# Side-chain swaps in a minibinder for a Sutterella histidine kinase

The target is the HAMP domain-containing sensor histidine kinase from Sutterella wadsworthensis.

Target sequence: MRQPLTSASLYAEGLARQIRHGSADPDRMAKIADRIADETQRASEIVERVRAYAKGRRLERSVLSAADVMQSAVRLWRGQSMRDFPLWVLVPKSAAHISANAFELELVFVNLLKNAAEAAQAAWAADESSGKPKPVNLTKAPDVLVGSGPMVAFTAEVIGSSVVFMVADSGKPLSDEALLRIEAGSSQPQAGSSQKSNGLGLGLAIVRSIVEACFGAITFGRTDLNPRLTGLAVRVALPLVSTSQSGRTETDVSIPVPHEPAAESAQSLPKDPKDPSK

Starting binder: MEKIRLMIEIKGKVYEFPYNPEIKEKGYKVLREAIEKLENGELSLDDIDIYYKTDSGGKMFLPVTRVFEGVLNE

Folding the sequences together gives this model.
């Protein structure tokens, strides 16, 4: 069962309480109503995108370029008024292919990107000392342009026989206990927020189900890719597929757990895209 | 060392500048024209992407309004 309007429901309950107790002034009530309308519109846009993709899709898998899937997900996500959100995208350095349903993977990554942006924005807003993000000065070196503010990274790299995608954010640092709760919630249908539409109409349990149907694995942790990426890092590992006829067999596909992306892959991860020339 | 480029995309039209302060000034001209079109309603922020791109294909998307503030403050 879809939980499309959880935030809107909370605002509506708050508004109703204020009206019953006669404590709301008209300006405050109008602001709450505006927030309800905004959340309803966002939910409607997500539902319409899912409906449009479902209508245009078959259930079949195809061989997909990892970079192309990333670019499509980024375009879809940014088209939801996210052009002002800082985003770091790192595609695989060499061609990397996977076998999946493109619609389902795009949905997975759009959901992960949306959750990451919300976490990054919430942490920024909660820090009273953060202030307004500074203007960007294009006349300075790119590493000076990183600045402050919320940030999301979306990366992919080949590790062993898998393509490992990662979505990471500048959200609140997570304790080991918090990571365990996220992992548990994504594994259980009745676990808390995973069934209540974490702002995208899909819970992490549904995301995990899609990933596992592609013979992949999803894990939750941290990253040291960049010091600003202080929050959750979500990793999706999918089996690498060869596009070469002579090198391709069904037994060449494996599903490694993307735990510890190994120091061996450091050169395939631009650790600092704001200083890639070093 | 990877080289970087400034990319400005406006309604599918792509402007590419090697990273260099002199070349960025030409990029600023493109951005000032985009600001005028935004003010006139001829563009929306959803029409514009601004990012650095590396030879390896990495992209660092910049916050468009923060870039515009930087251009206007100069």
């Amino acid at each position: 069962m879809r939980q499309p309007l959880t935030s809107a429901s909370l605002y509506a309950e708050g508004l109703a309480r204020q009206i019953r107790h006669g404590s709301a002034d008209p300006d405050r009530m109008a602001k709450i109503a505006d927030r309800i309308a905004d959340e309803t519109q966002r939910a409607s846009e997500i539902v319409e995108r899912v409906r449009a993709y479902a209508k245009g899709r078959r259930l079949e898998r195809s061989v997909l370029s990892a970079a192309d899937v990333m670019q499509s997900a980024v375009r879809l996500w940014r088209g939801q008024s996210m052009r002002d959100f800082p985003l770091w995208v790192l595609v695989p350095k060499s061609a990397a292919h996977i076998s999946a349903n493109a619609f389902e993977l795009e949905l997975v990554f759009v959901n992960l990107l949306k959750n990451a942006a919300e976490a990054a924005q919430a942490a920024w807003a909660a820090d009273e000392s953060s202030g307004k993000p500074k203007p960007v000065n294009l006349t300075k070196a790119p590493d000076v342009l990183v600045g402050s503010g919320p940030m999301v990274a979306f990366t992919a790299e080949v590790i062993g026989s898998s393509v490992v995608f990662m979505v990471a954010d500048s959200g609140k640092p997570l304790s080991d206990e918090a990571l365990l709760r996220i992992e548990a919630g994504s594994s259980q249908p009745q676990a808390g927020s995973s069934q209540k539409s974490n702002g995208l109409g899909l819970g992490l349990a549904i995301v995990r189900s899609i990933v596992e149907a592609c013979f992949g694995a999803i894990t939750f942790g941290r990253t040291d890719l960049n010091p600003r990426l202080t929050g959750l890092a979500v990793r999706v590992a999918l089996p690498l597929v060869s596009t070469s006829q002579s090198g391709r067999t069904e037994t060449d596909v494996s599903i490694p757990v993307p735990h510890e992306p190994a120091a061996e892959s450091a050169q395939s991860l631009p650790k600092d895209p704001k200083d890639p020339s070093k | 060392m990877e080289k970087i480029r400034l990319m400005i995309e406006i309604k599918g039209k792509v402007y590419e500048f090697p990273y260099n302060p002199e070349i960025k000034e030409k990029g600023y001209k493109v951005l000032r024209e985009a600001i005028e079109k935004l003010e006139n309603g001829e563009l929306s922020l959803d029409d514009i992407d601004i990012y650095y791109k590396t030879d390896s294909g990495g992209k660092m998307f910049l916050p468009v309004t923060r870039v515009f503030e930087g251009v206007l403050n100069e």

All structures and outcomes here are computed, and none is measured experimentally.

## Step 1: Y19W

Binder Tyr19, in a loop, hydrogen-bonds to the backbone of target Lys140 and Ala141 and rests against Ala141. The predicted affinity with Y19W about equals that of the reference (the best design so far), so the swap is dropped. Trp19 loses those bonds but lies along target Thr139 through Pro142, so broader packing may compensate.

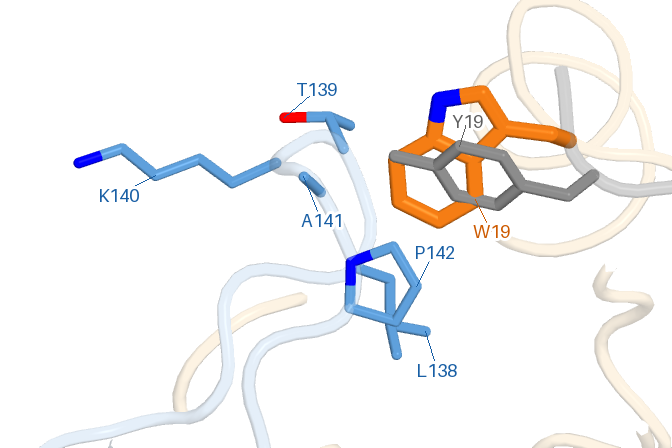
Y19W beside target Leu138 through Pro142, with the old side chain gray, the new one orange and target residues blue. Here and below, any dashes link polar atoms that lie close in one sampled model; the discussion ignores those that don't recur across predictions.

## Step 2: D49W

Asp49, on binder strand 3, forms salt bridges with target Arg78 and Arg83. The computed binding call for D49W is essentially unchanged, and the reference stays. The pose shifts, with Trp49 against target Val74, Arg75 and Arg78, while binder Phe61 loses Val74 and Arg78. This looks like an even trade of contacts.

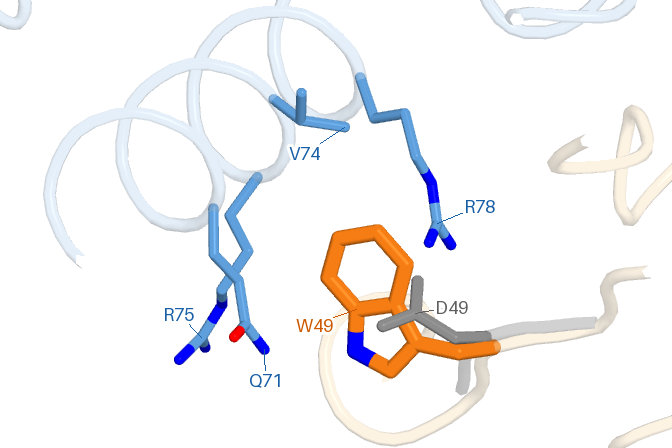
D49W with target Val74, Arg75 and Arg78.

## Step 3: R66I

Arg66, in binder helix 2, lies against target Pro133, Pro135 and Val136 and pairs backbones with Val136, but sits near the like-charged Lys132. With R66I, the binder is predicted to be looser than the reference, so Arg stays. No reliable pose emerges. Perhaps a short, branched side chain cannot follow this target loop as arginine does.

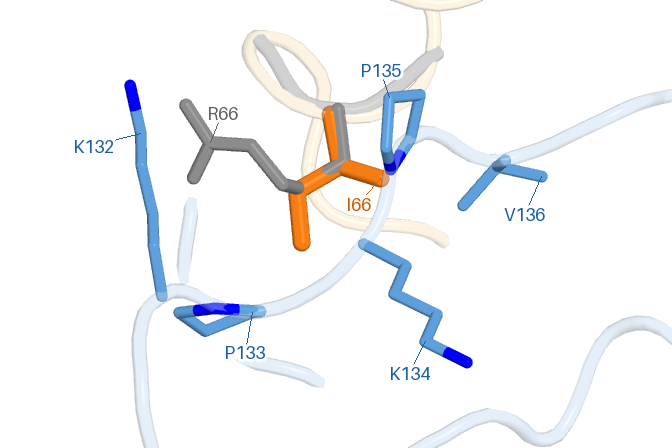
R66I overlaid on the reference pose beside target Lys132 through Val136.

## Step 4: Y19V

This swap replaces the binder tyrosine that bonds to target Lys140 and Ala141. The predicted affinity with Y19V trails that of the reference, and it is discarded. The model cannot place the binder with confidence. Valine presumably offers neither tyrosine's hydroxyl nor tryptophan's broad surface.

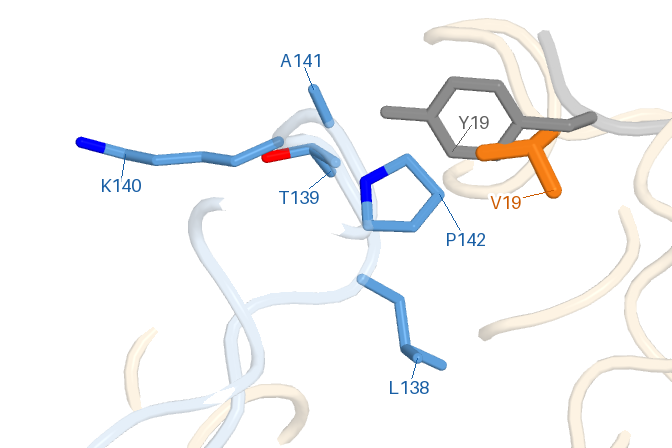
Y19V overlaid on the reference pose near target Leu138 through Pro142.

## Step 5: E69L

Glu69, in binder helix 2, makes a salt bridge with target Lys132 and touches Pro135. Modelled binding for E69L is about the same as for the reference, which stands. Leu69 keeps the Pro135 contact, and binder Arg66 gains a hydrogen bond to the target's Lys134 backbone. The salt bridge seems dispensable.

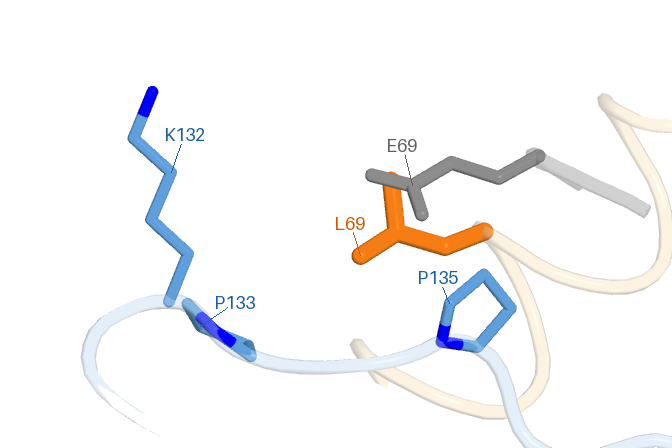
E69L with target Lys132, Pro133 and Pro135.

## Step 6: V64P

Val64 starts binder helix 2, where its backbone hydrogen-bonds to target Asp84. With V64P, the binder is expected to be tighter, and this becomes the reference. Proline has no backbone NH to donate, but both Pro64 and its neighbour Pro63 now nestle against Asp84. Proline often suits a helix's first turn and may stiffen this junction in a useful shape.

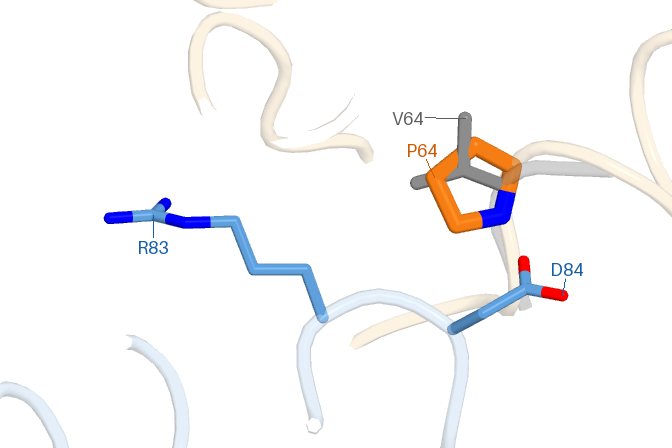
V64P beside target Arg83 and Asp84.

## Step 7: K24E

Lys24, in binder helix 1, leans on target Thr139. The affinity computed for K24E falls below that of the reference, so Lys stays. The binder adopts a different pose, in which Glu24 has no lasting target contact. Losing lysine's long aliphatic stem could matter, though so could reversing the charge.

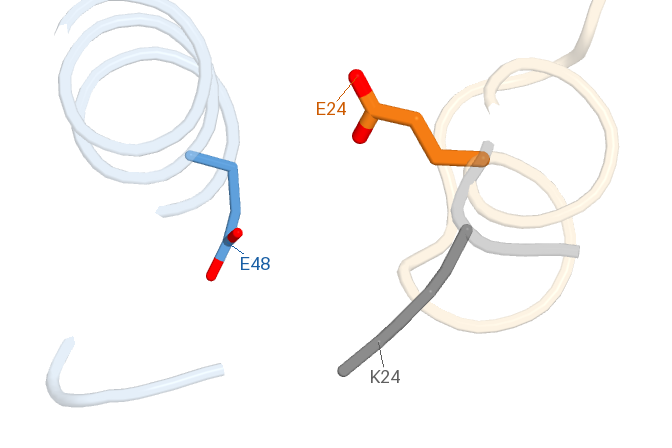
K24E with target Glu48.

## Step 8: D49E

Here the binder aspartate that pairs with target Arg78 and Arg83 grows by one carbon. The predicted call for D49E is greatly weakened binding, and it is dropped. There is no trustworthy pose. The longer acid may meet the arginines poorly without supplying tryptophan's compensating surface, but that is a guess.

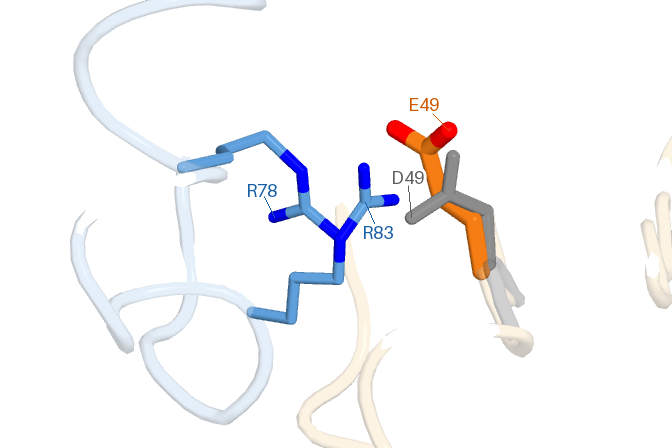
D49E overlaid on the reference pose with target Arg78 and Arg83.

## Step 9: Y52F

In the reference, Tyr52 on binder strand 3 hydrogen-bonds to the backbone of target Leu138 and contacts Pro142 and Leu145. With Y52F, the binder is predicted to be looser, so the reference holds. The pose is different, putting Phe52 against target Val50 and Ala54. The contacts don't explain why so small a change moves the binder.

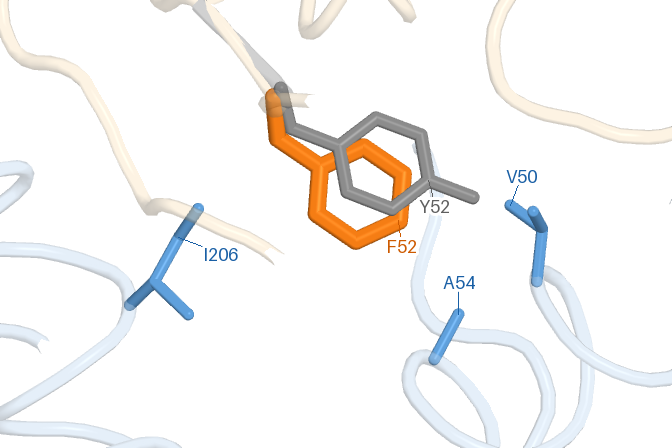
Y52F with target Val50, Ala54 and Ile206.

## Step 10: Y19L

Binder Tyr19 now covers target Lys140 through Pro142 and retains its hydrogen bonds to that backbone. The predicted affinity with Y19L is lower than the reference's, and Tyr stays. In a shifted pose, Leu19 only grazes target Leu138 and Ala141, and binder Ile4 loses Pro142. Taken with Val and Trp, this suggests the site prefers a large aromatic ring.

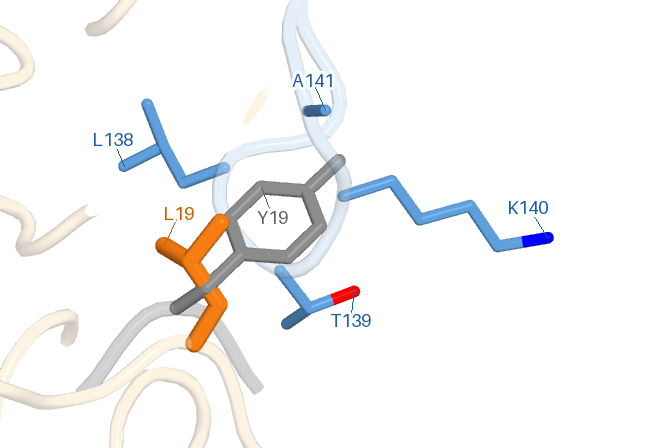
Y19L near target Leu138 through Ala141.

## Step 11: R66M

Binder Arg66 currently contacts target Pro133 and Val136, pairing backbones with the latter. Computed binding for R66M is much weaker than for the reference, so it is discarded. No dependable pose appears. Methionine is long and flexible, so reach alone seems insufficient, and arginine's charged, hydrogen-bonding tip may matter.

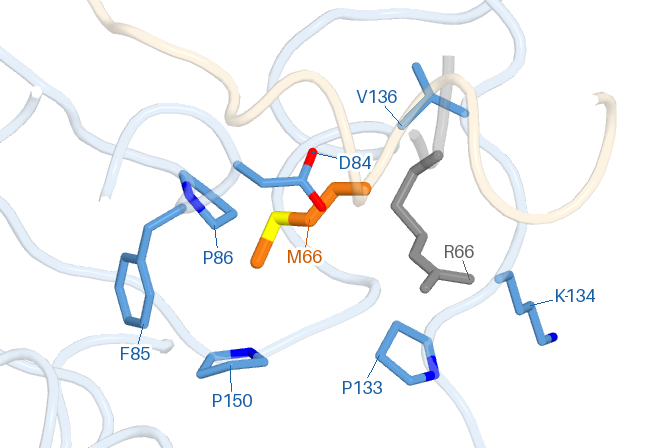
R66M overlaid on the reference pose near target Pro133, Lys134 and Val136.

## Step 12: E69I

In the present reference, binder Glu69 touches only target Pro135. With E69I, the binder is modelled as tighter, and the swap joins V64P in the new reference. Ile69 stays on Pro135 as the pose shifts, and binder Tyr52 trades target Pro142 for Ala141. A nonpolar group plausibly suits the proline ring. Leucine made no difference earlier, though, so branching or the Pro64 background may contribute.

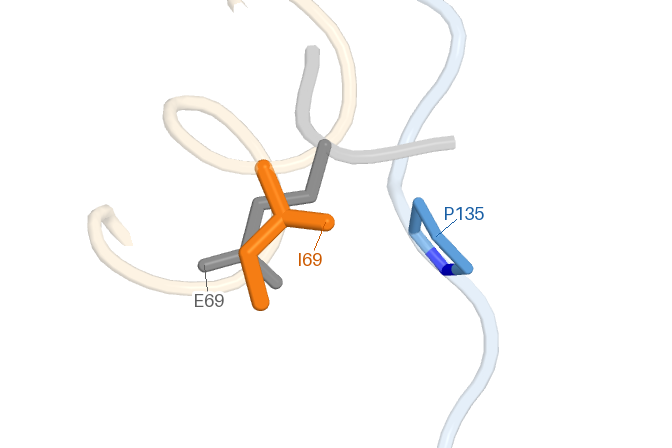
E69I beside target Pro135.

## Step 13: R66Y

Besides its contacts with target Pro133 and Val136, binder Arg66 now hydrogen-bonds to the Lys134 backbone. The predicted affinity with R66Y falls far short of the reference's, so Arg remains. In a shifted pose, Tyr66 touches Pro133 and Lys134 and keeps the backbone pairing, but loses the Lys134 bond and the packing against Val136. As with Ile and Met, the missing guanidinium group is a plausible cause.

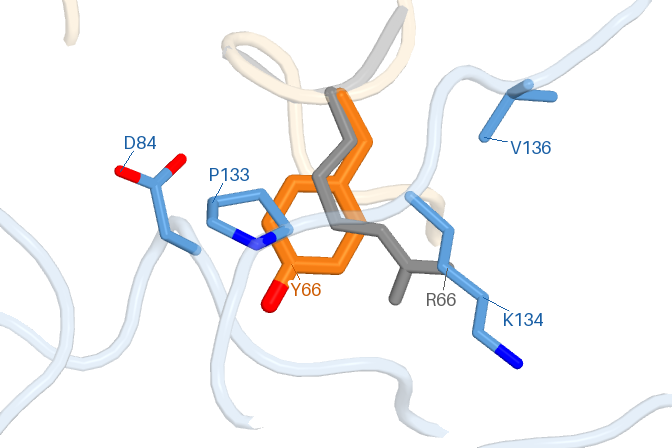
R66Y with target Asp84, Pro133, Lys134 and Val136.

## Step 14: K59V

Lys59, on binder strand 4, pairs backbones with target Val89. The computed call for K59V is improved binding, and it is carried forward into the reference. The pairing survives a shift in pose, while binder Met60 gains target Pro86 and Leu87 and binder Tyr52 loses Ala141. Valine favors strand geometry, so it may steady the binder's edge against the target strand.

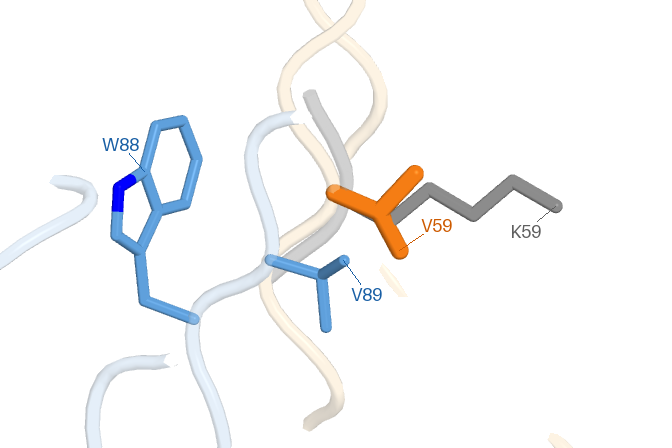
K59V beside target Trp88 and Val89.

## Step 15: F61P

Phe61, also on binder strand 4, sits among target Val74, Arg78, Leu87 and Val89 and pairs backbones with Leu87. With F61P, the binder is expected to be far looser than the reference, and the swap is dropped. No convincing pose results. Proline removes both the aromatic ring and the backbone NH, probably disrupting packing and strand pairing together.

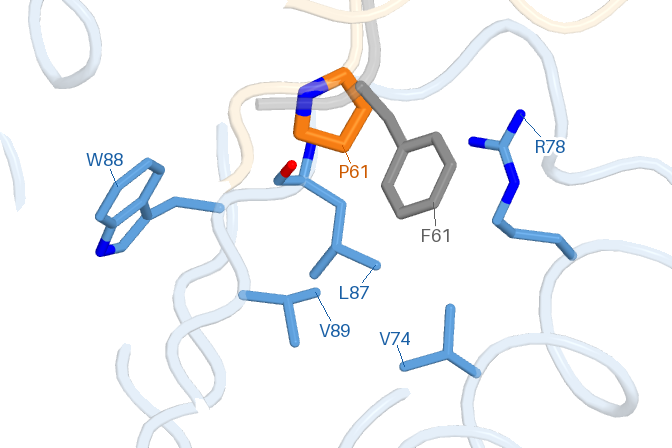
F61P overlaid on the reference pose with target Val74, Arg78 and Leu87 through Val89.

## Step 16: G58F

Gly58, on binder strand 4, just brushes target Trp88, Val89 and Leu90. The predicted affinity with G58F is far below the reference's, so Gly stays. Phe58 does contact Trp88 and Leu90, but binder Met60 loses Pro86 and Leu87. The added bulk, or the loss of glycine's backbone freedom, may unseat the strand.

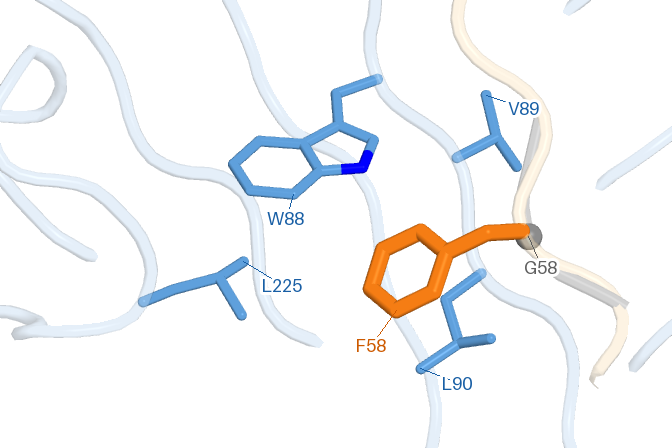
G58F with target Trp88, Val89, Leu90 and Leu225.

## Step 17: Y52V

Binder Tyr52 now rests only on target Pro142. Modelled binding for Y52V is roughly unchanged, and the reference is retained. The pose shifts, Val52 scarcely reaches target Leu145, and binder Tyr19 loses a hydrogen bond to the Thr139 backbone. Neither ring nor hydroxyl seems essential in this background, which leaves the Y52F result unexplained.

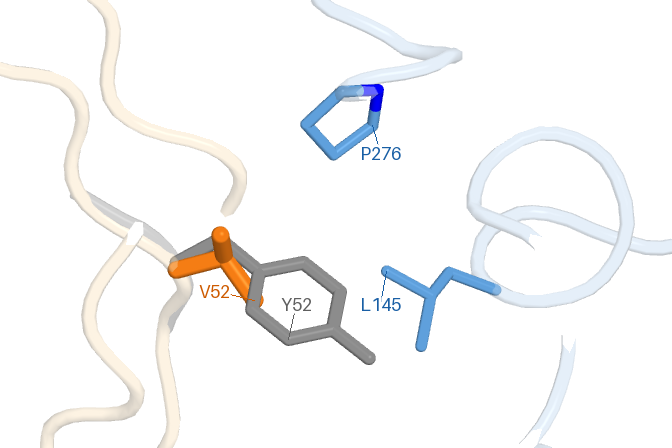
Y52V with target Leu145 and Pro276.

## What this target wants from a binder

The best design combines K59V, V64P and E69I. It is predicted to bind far better than the start, with a confidently modelled interface.

Final binder: MEKIRLMIEIKGKVYEFPYNPEIKEKGYKVLREAIEKLENGELSLDDIDIYYKTDSGGVMFLPPTRVFIGVLNE

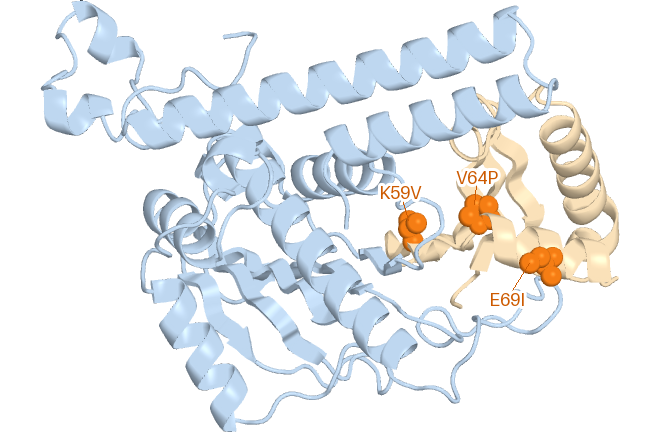
The final complex, with the target pale blue, the binder pale orange and the changed side chains as orange spheres.

The predictions favor a binder strand paired with target Leu87 through Val89, with small Gly58, strand-friendly Val59 and aromatic Phe61. In binder helix 2, they favor Pro64 against target Asp84, Arg66 along Pro133 through Val136, and nonpolar Ile69 on Pro135.

The target loop from Thr139 to Pro142 appears to want a large aromatic at binder position 19, with Lys24 alongside. Target Arg78 and Arg83 pair with binder Asp49, although Trp scores similarly there by packing instead.

On the binder, the predictions argue against Val or Leu at 19, Glu at 24 or 49, Phe at 52 or 58, Pro at 61, and Ile, Met or Tyr at 66. The favored swaps add little direct contact themselves, which suggests that seating the binder well matters more here than adding bulk.